Nanobody mutations against a GIY-YIG domain-containing protein, trial by trial

The target is a GIY-YIG domain-containing protein, possibly one domain of it: MKGSYVLIIEMDREMEIEVGRLGPIIFKKGYYLYVGSAMNGLEARISRHLSKDKKMRWHVDYILGIGKIVDIYIKPHERVECLIAEKLSRIFDSIPKFGSSDCKCRSHLFYSRNLKQAKDTLSSLGLMRGMFLNR
The binder is a nanobody, numbered straight along the chain, and it began as: QVQLVESGGGLVQAGGTLKLSCAASGSITFDLLAAWYRQAPGKQRELVASILLESATDYADSVKGRFTISKDNAENTLYLRMNSLKPEDTAVYYCKAKDFRGGNPNTYWGQGTQVTVSS
Every structure and every verdict below was computed; no one has measured the affinity of these designs, so read them all as predictions.

Trial 1 made the mutation L33→F in the nanobody's first CDR loop. L33 packed against E43, on a helix of the target. The swap is predicted to stabilize the complex, so F33 was carried forward in the current lead. F33 still packed on E43 and gained no new partner. The contacts therefore don't explain the gain, though a larger aromatic side chain may simply cover more surface.

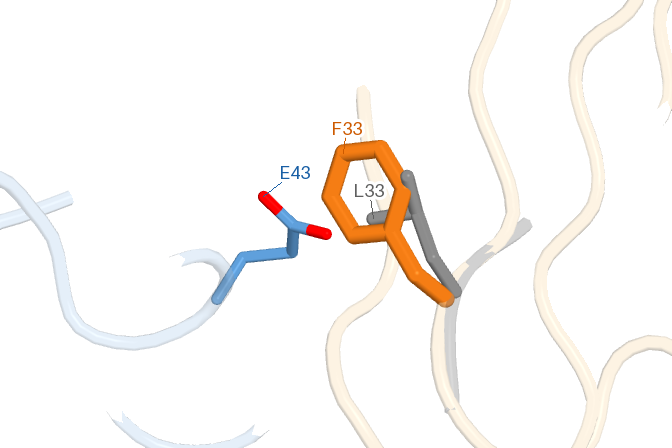
L33→F close-up, with the old side chain in gray, the new one in orange and the target's E43 in blue. These views use one predicted model apiece and draw its polar contacts as dashes; only those that persist from model to model count as bonds in the text.

Trial 2 joined two mutations in the third CDR loop, G102→W/P105→S. G102 only grazed the target's R135, while P105 sat against S47, L50 and S51, where a target helix runs into a loop. The pair underperformed the current lead in silico and was dropped. W102 found no lasting contact, and S105 kept only a light touch on S47. The nanobody's N104 also lost its side-chain H-bond to the backbone of K52, although G103 gained a backbone-to-backbone one there and L32 reached S47. Serine is small and polar, which may suit the spot beside L50 poorly, but this trial cannot separate the two mutations.

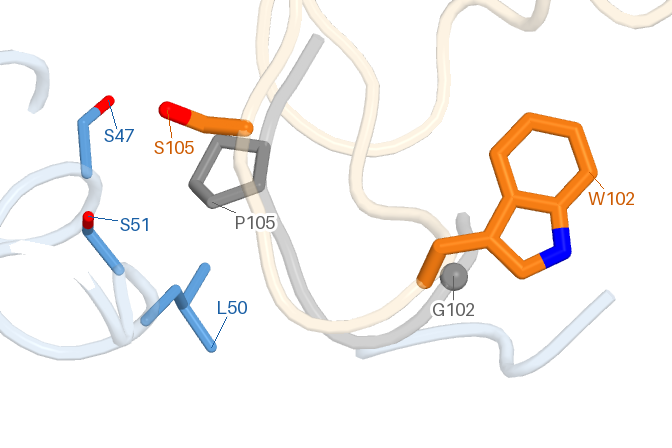
P105→S/G102→W close-up, with the target's S47, L50 and S51.

Trial 3 reversed a charge in the second CDR loop with E54→K. E54 had packed on M131, in a loop near the target's C-terminus. The calculation saw no real difference, and the lead stayed as it was. K54 still packed on M131 and added a backbone-to-backbone H-bond with G130. Both side chains are long and flexible, which may be why either charge was tolerated.

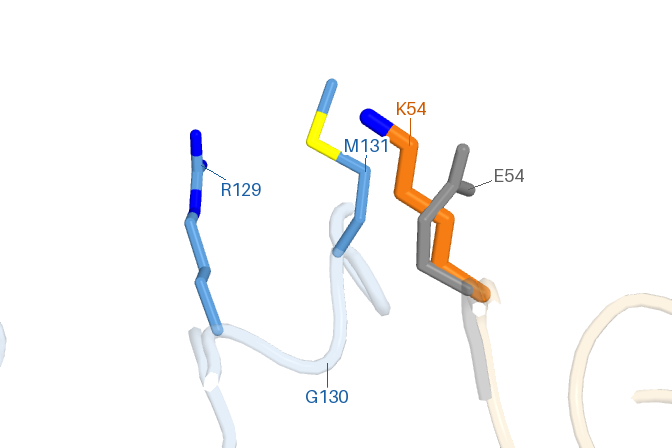
E54→K close-up, with the target's R129, G130 and M131.

Trial 4 returned to P105, the proline packed on the target's S47, L50 and S51, and tried P105→V. It came out level with the current lead and was not adopted. V105 held on to S47 and L50 but let go of S51. Two H-bonds also vanished, from the nanobody's K98 to S47 and from N104 to the backbone of K52. Valine is still a compact hydrophobic residue, which probably helped it stand in for proline.

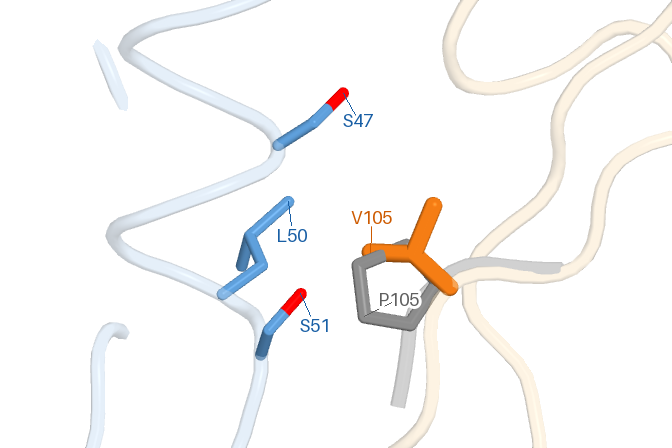
P105→V close-up, with the target's S47, L50 and S51.

Trial 5 put two leucines into the third CDR loop, G102→L/N104→L. G102 merely brushed R135, whereas the side chain of N104 made an H-bond to the backbone of the target's K52. The double mutant was strongly disfavored by the calculation. L102 had no stable contact and L104 only skimmed D53. P105 came away from S47 and L50, while L32 gained S47 and G103 a backbone-to-backbone H-bond with K52. Leucine's side chain cannot form an H-bond, but trial 4 lost the same bond at no visible cost, so the displaced P105 may matter more. Which leucine did the harm is unresolved.

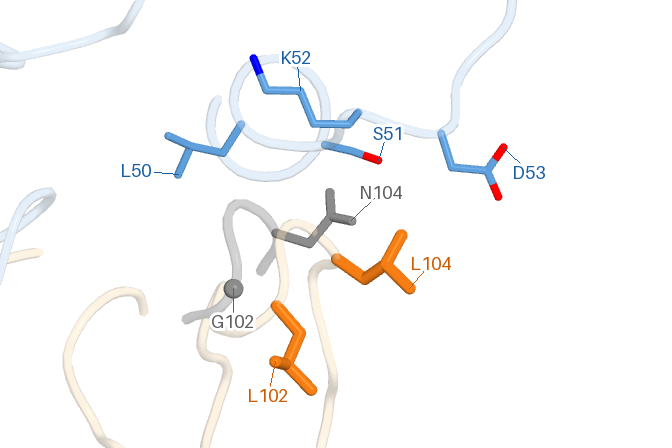
N104→L/G102→L close-up, with the target's L50, S51, K52 and D53.

Trial 6 tested a large aromatic residue in the second CDR loop, E54→W, in place of the glutamate resting on the target's M131. It is predicted to destabilize the complex severely, and the lead was kept. The model could not place this variant reliably, so there are no new contacts to interpret. Since lysine was tolerated here, the rigid bulk of tryptophan is a plausible culprit.

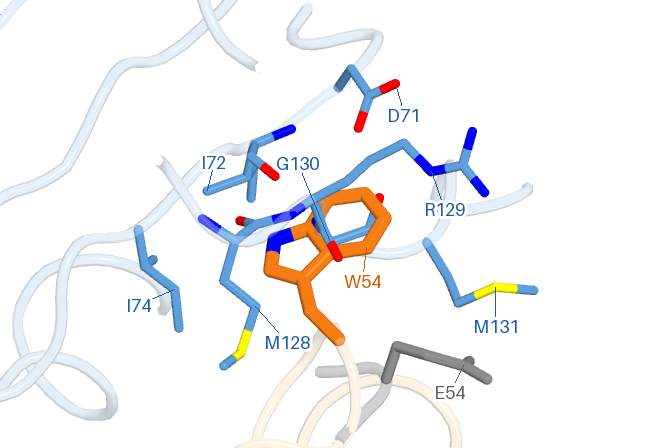
E54→W close-up, with the variant laid onto the earlier design's pose and the target's D71, I72, I74, M128, R129, G130 and M131.

Trial 7 tried G102→D by itself, at the third-loop glycine that lightly touched R135. Nothing much changed in the prediction, and the current lead held. D102 made only a faint contact with the target's K52. Opposite charges could attract there, but so slight a contact gives little reason to expect a shift.

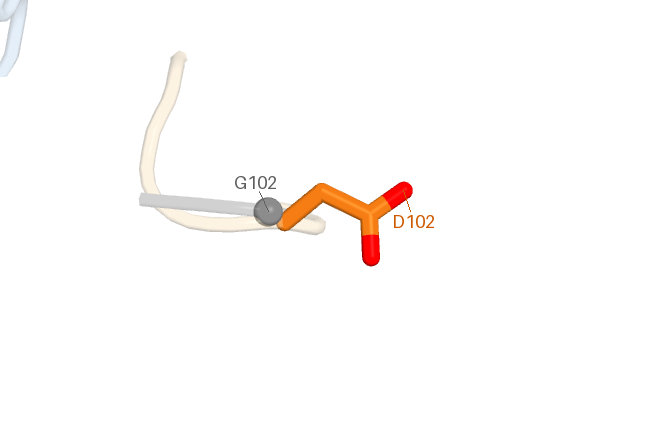
G102→D close-up, where no target residue lies close enough to be drawn.

Trial 8 moved one residue along with G103→W. That glycine had only light contact with the target's L50 and K52. The mutant is disfavored by the calculation, even though contacts were added: W103 packed on K52, L32 on S47, E54 on F132 and F100 on M131. The contact list doesn't account for the loss. Perhaps so bulky a side chain strains a loop that had glycine at this point.

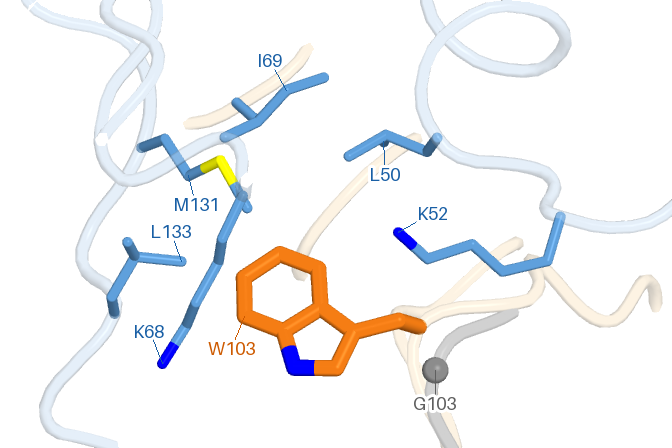
G103→W close-up, with the target's L50, K52, K68, I69, M131 and L133.

Trial 9 turned to the first CDR loop with D31→V. D31 had no stable contact with the target. The result was a tie, and the lead was unchanged. V31 grazed M131 and L133, both hydrophobic like valine, but contacts this light were apparently too little to register.

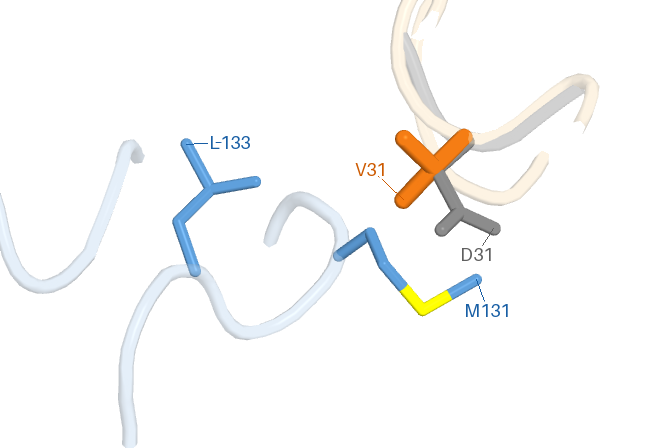
D31→V close-up, with the target's M131 and L133.

Trial 10 combined L32→Y in the first loop with N104→K in the third. L32 packed on the target's L50, and N104 held the backbone of K52 through its side-chain H-bond. In silico, the pair fell behind the current lead. Y32 looked busy, with H-bonds to the backbone of E43 and S47 and packing on E43, I46, S47, L50 and F132. T29 also reached R135, and F100 reached S47. K104, however, had no stable contact, and nearby packing was lost: L52 from M1, K98 from E43 and P105 from S47. Those losses may have outweighed the tyrosine's gains, but neither mutation was tested alone.

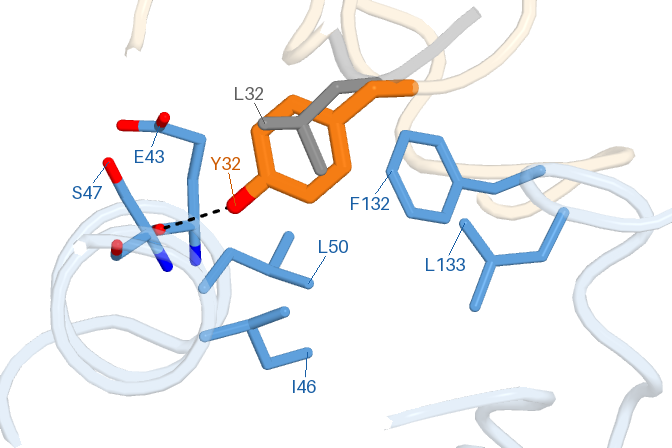
L32→Y close-up, with the target's E43, I46, S47, L50, F132 and L133.

Trial 11 trimmed the proline that packs on S47, L50 and S51, with P105→A. This version is predicted to bind less well than the lead. A105 kept S47 only. N104 lost its H-bond to the backbone of K52, and G103 formed a backbone-to-backbone one with the same residue. Alanine is probably too small to fill the space that proline or valine occupies.

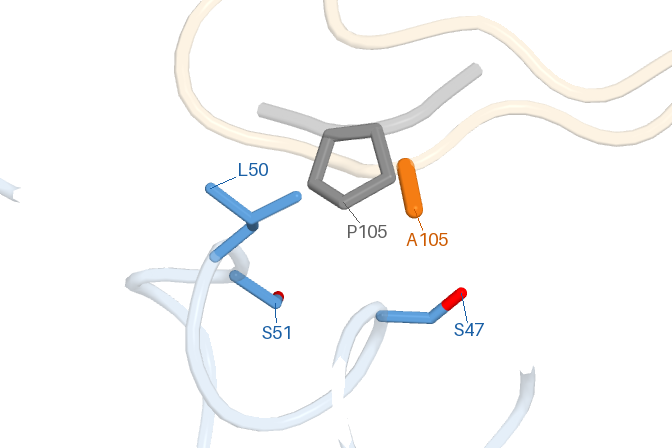
P105→A close-up, with the target's S47, L50 and S51.

Trial 12 enlarged a second-loop residue with L52→F. L52 packed on M1, L42 and E43 of the target. The calculation marked this down heavily. F52 kept L42 and E43 and added I46 and I74, but lost M1. More hydrophobic neighbors did not rescue it, so the ring may be too large for a space that suits leucine.

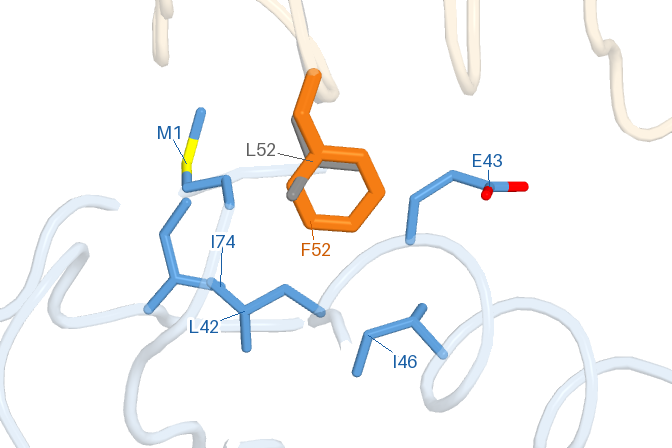
L52→F close-up, with the target's M1, L42, E43, I46 and I74.

Trial 13 paired D58→K in the second loop with K98→P in the third. D58 packed on the target's M1. K98 formed a salt bridge with E43 and an H-bond to S47. The double mutant was far weaker by prediction, with no dependable placement for either new residue. Proline has no charge with which to answer E43, a likely part of the problem, though the share owed to D58→K is unknown.

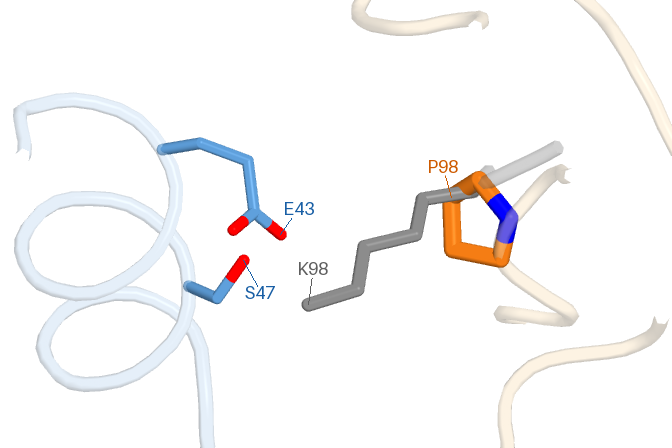
K98→P close-up, with the variant laid onto the earlier design's pose and the target's E43 and S47.

Trial 14 introduced a charge with L53→K, also in the second loop, where the leucine packed on I72, I74 and G130. It is predicted to destabilize the complex by a wide margin, and the model gave no trustworthy position for K53. A charged side chain is a poor match for the two isoleucines on the target's strands.

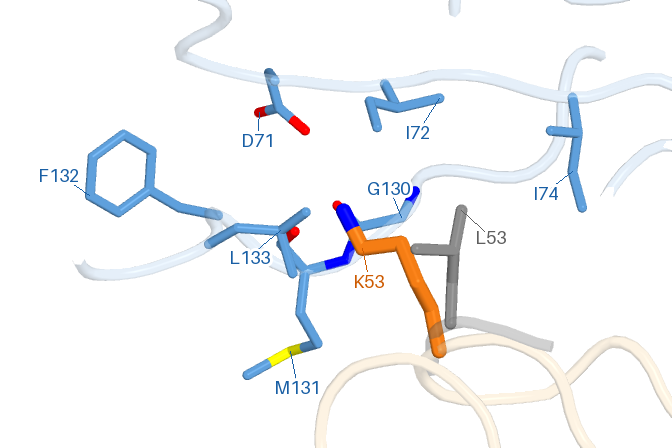
L53→K close-up, with the variant laid onto the earlier design's pose and the target's D71, I72, I74, G130, M131, F132 and L133.

Trial 15 made one more change at the proline facing S47, L50 and S51, P105→L. The prediction barely moved, so proline stayed in the lead. L105 packed only on S47, and the H-bond from N104 to the backbone of K52 was gone. A105 also kept S47 alone yet fared worse, so hydrophobic bulk may count for more here than the exact contacts.

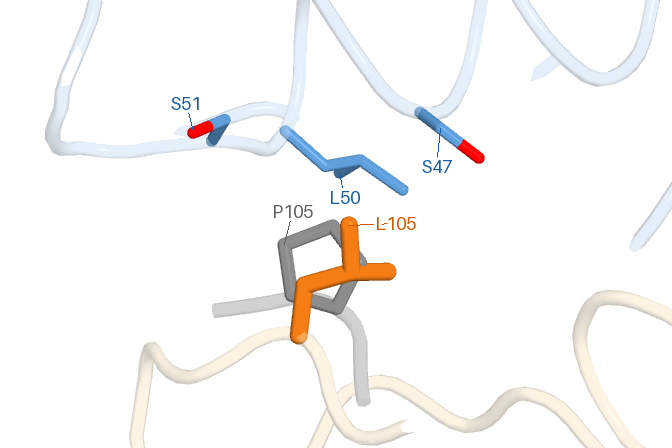
P105→L close-up, with the target's S47, L50 and S51.

Trial 16 joined E54→R with G102→D. E54 packed on M131, and G102 brushed R135. Together they outperformed the lead in silico, and both were carried forward. R54 touched M131, F132 and N134 lightly, and D102 faintly met K52. Elsewhere L32 packed on F132, and L53 gained a backbone-to-backbone H-bond with M131. G102→D had made no difference alone, so E54→R, or the combination, probably matters, perhaps through those neighboring gains.

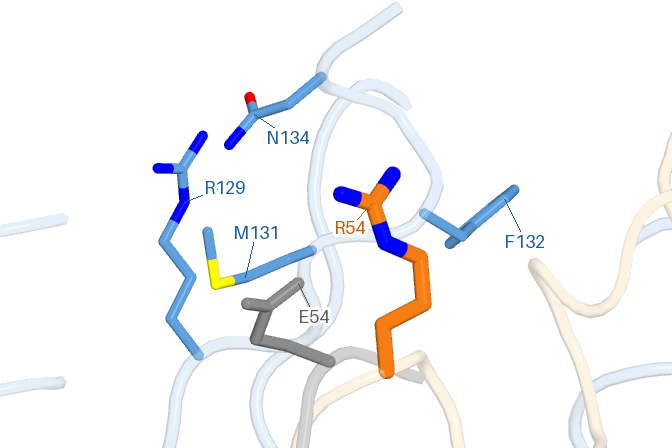
E54→R close-up, with the target's R129, M131, F132 and N134.

Trial 17 tested L52→N on this new lead, replacing the leucine packed on M1, L42, E43 and I74. The calculation rejected it by a large margin, and the model could not position N52 with confidence. Asparagine is polar and shorter-branched, a weak substitute for leucine among these mostly hydrophobic neighbors.

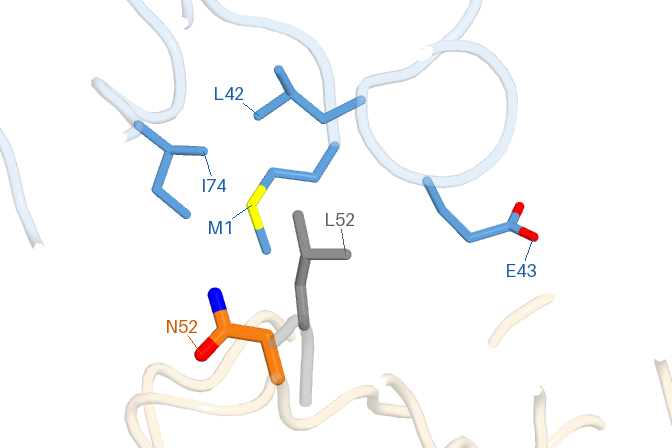
L52→N close-up, with the variant laid onto the earlier design's pose and the target's M1, L42, E43 and I74.

The overall best is therefore the design from trial 16, which carries L33→F/E54→R/G102→D and is predicted to improve on the start, with moderate confidence in its interface: QVQLVESGGGLVQAGGTLKLSCAASGSITFDLFAAWYRQAPGKQRELVASILLRSATDYADSVKGRFTISKDNAENTLYLRMNSLKPEDTAVYYCKAKDFRDGNPNTYWGQGTQVTVSS

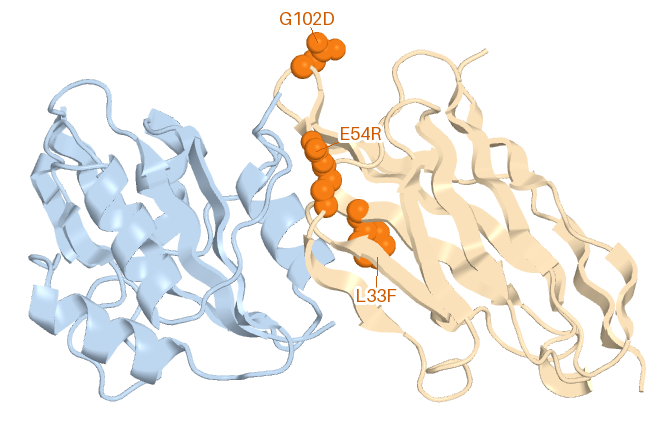
The whole final complex, with the target in pale blue, the nanobody in pale orange and the side chains that differ from the start as orange spheres.

What do the predictions favor against this target? Above all, leucine at positions 52 and 53 of the binder, packed against the target's M1, L42, I72 and I74. Phenylalanine and asparagine at 52, and lysine at 53, all cost a great deal. Position 105 wants a hydrophobic side chain of some size beside S47 and L50: proline, valine and leucine came out alike, alanine was worse, and so was serine, though only in a pair. A positive charge at 98 suits E43, but its removal was tested only alongside D58→K. An aromatic residue at 33, next to E43, is favored over leucine.

At position 54, near the flexible loop around M131, long charged side chains are acceptable and tryptophan is not; arginine was seen only together with D102. Positions 31 and 102 tolerated single changes, whereas tryptophan at 103 is best avoided. N104 is worth keeping, with some doubt: both of its replacements came in losing pairs, yet its H-bond to K52 also disappeared in variants that held level.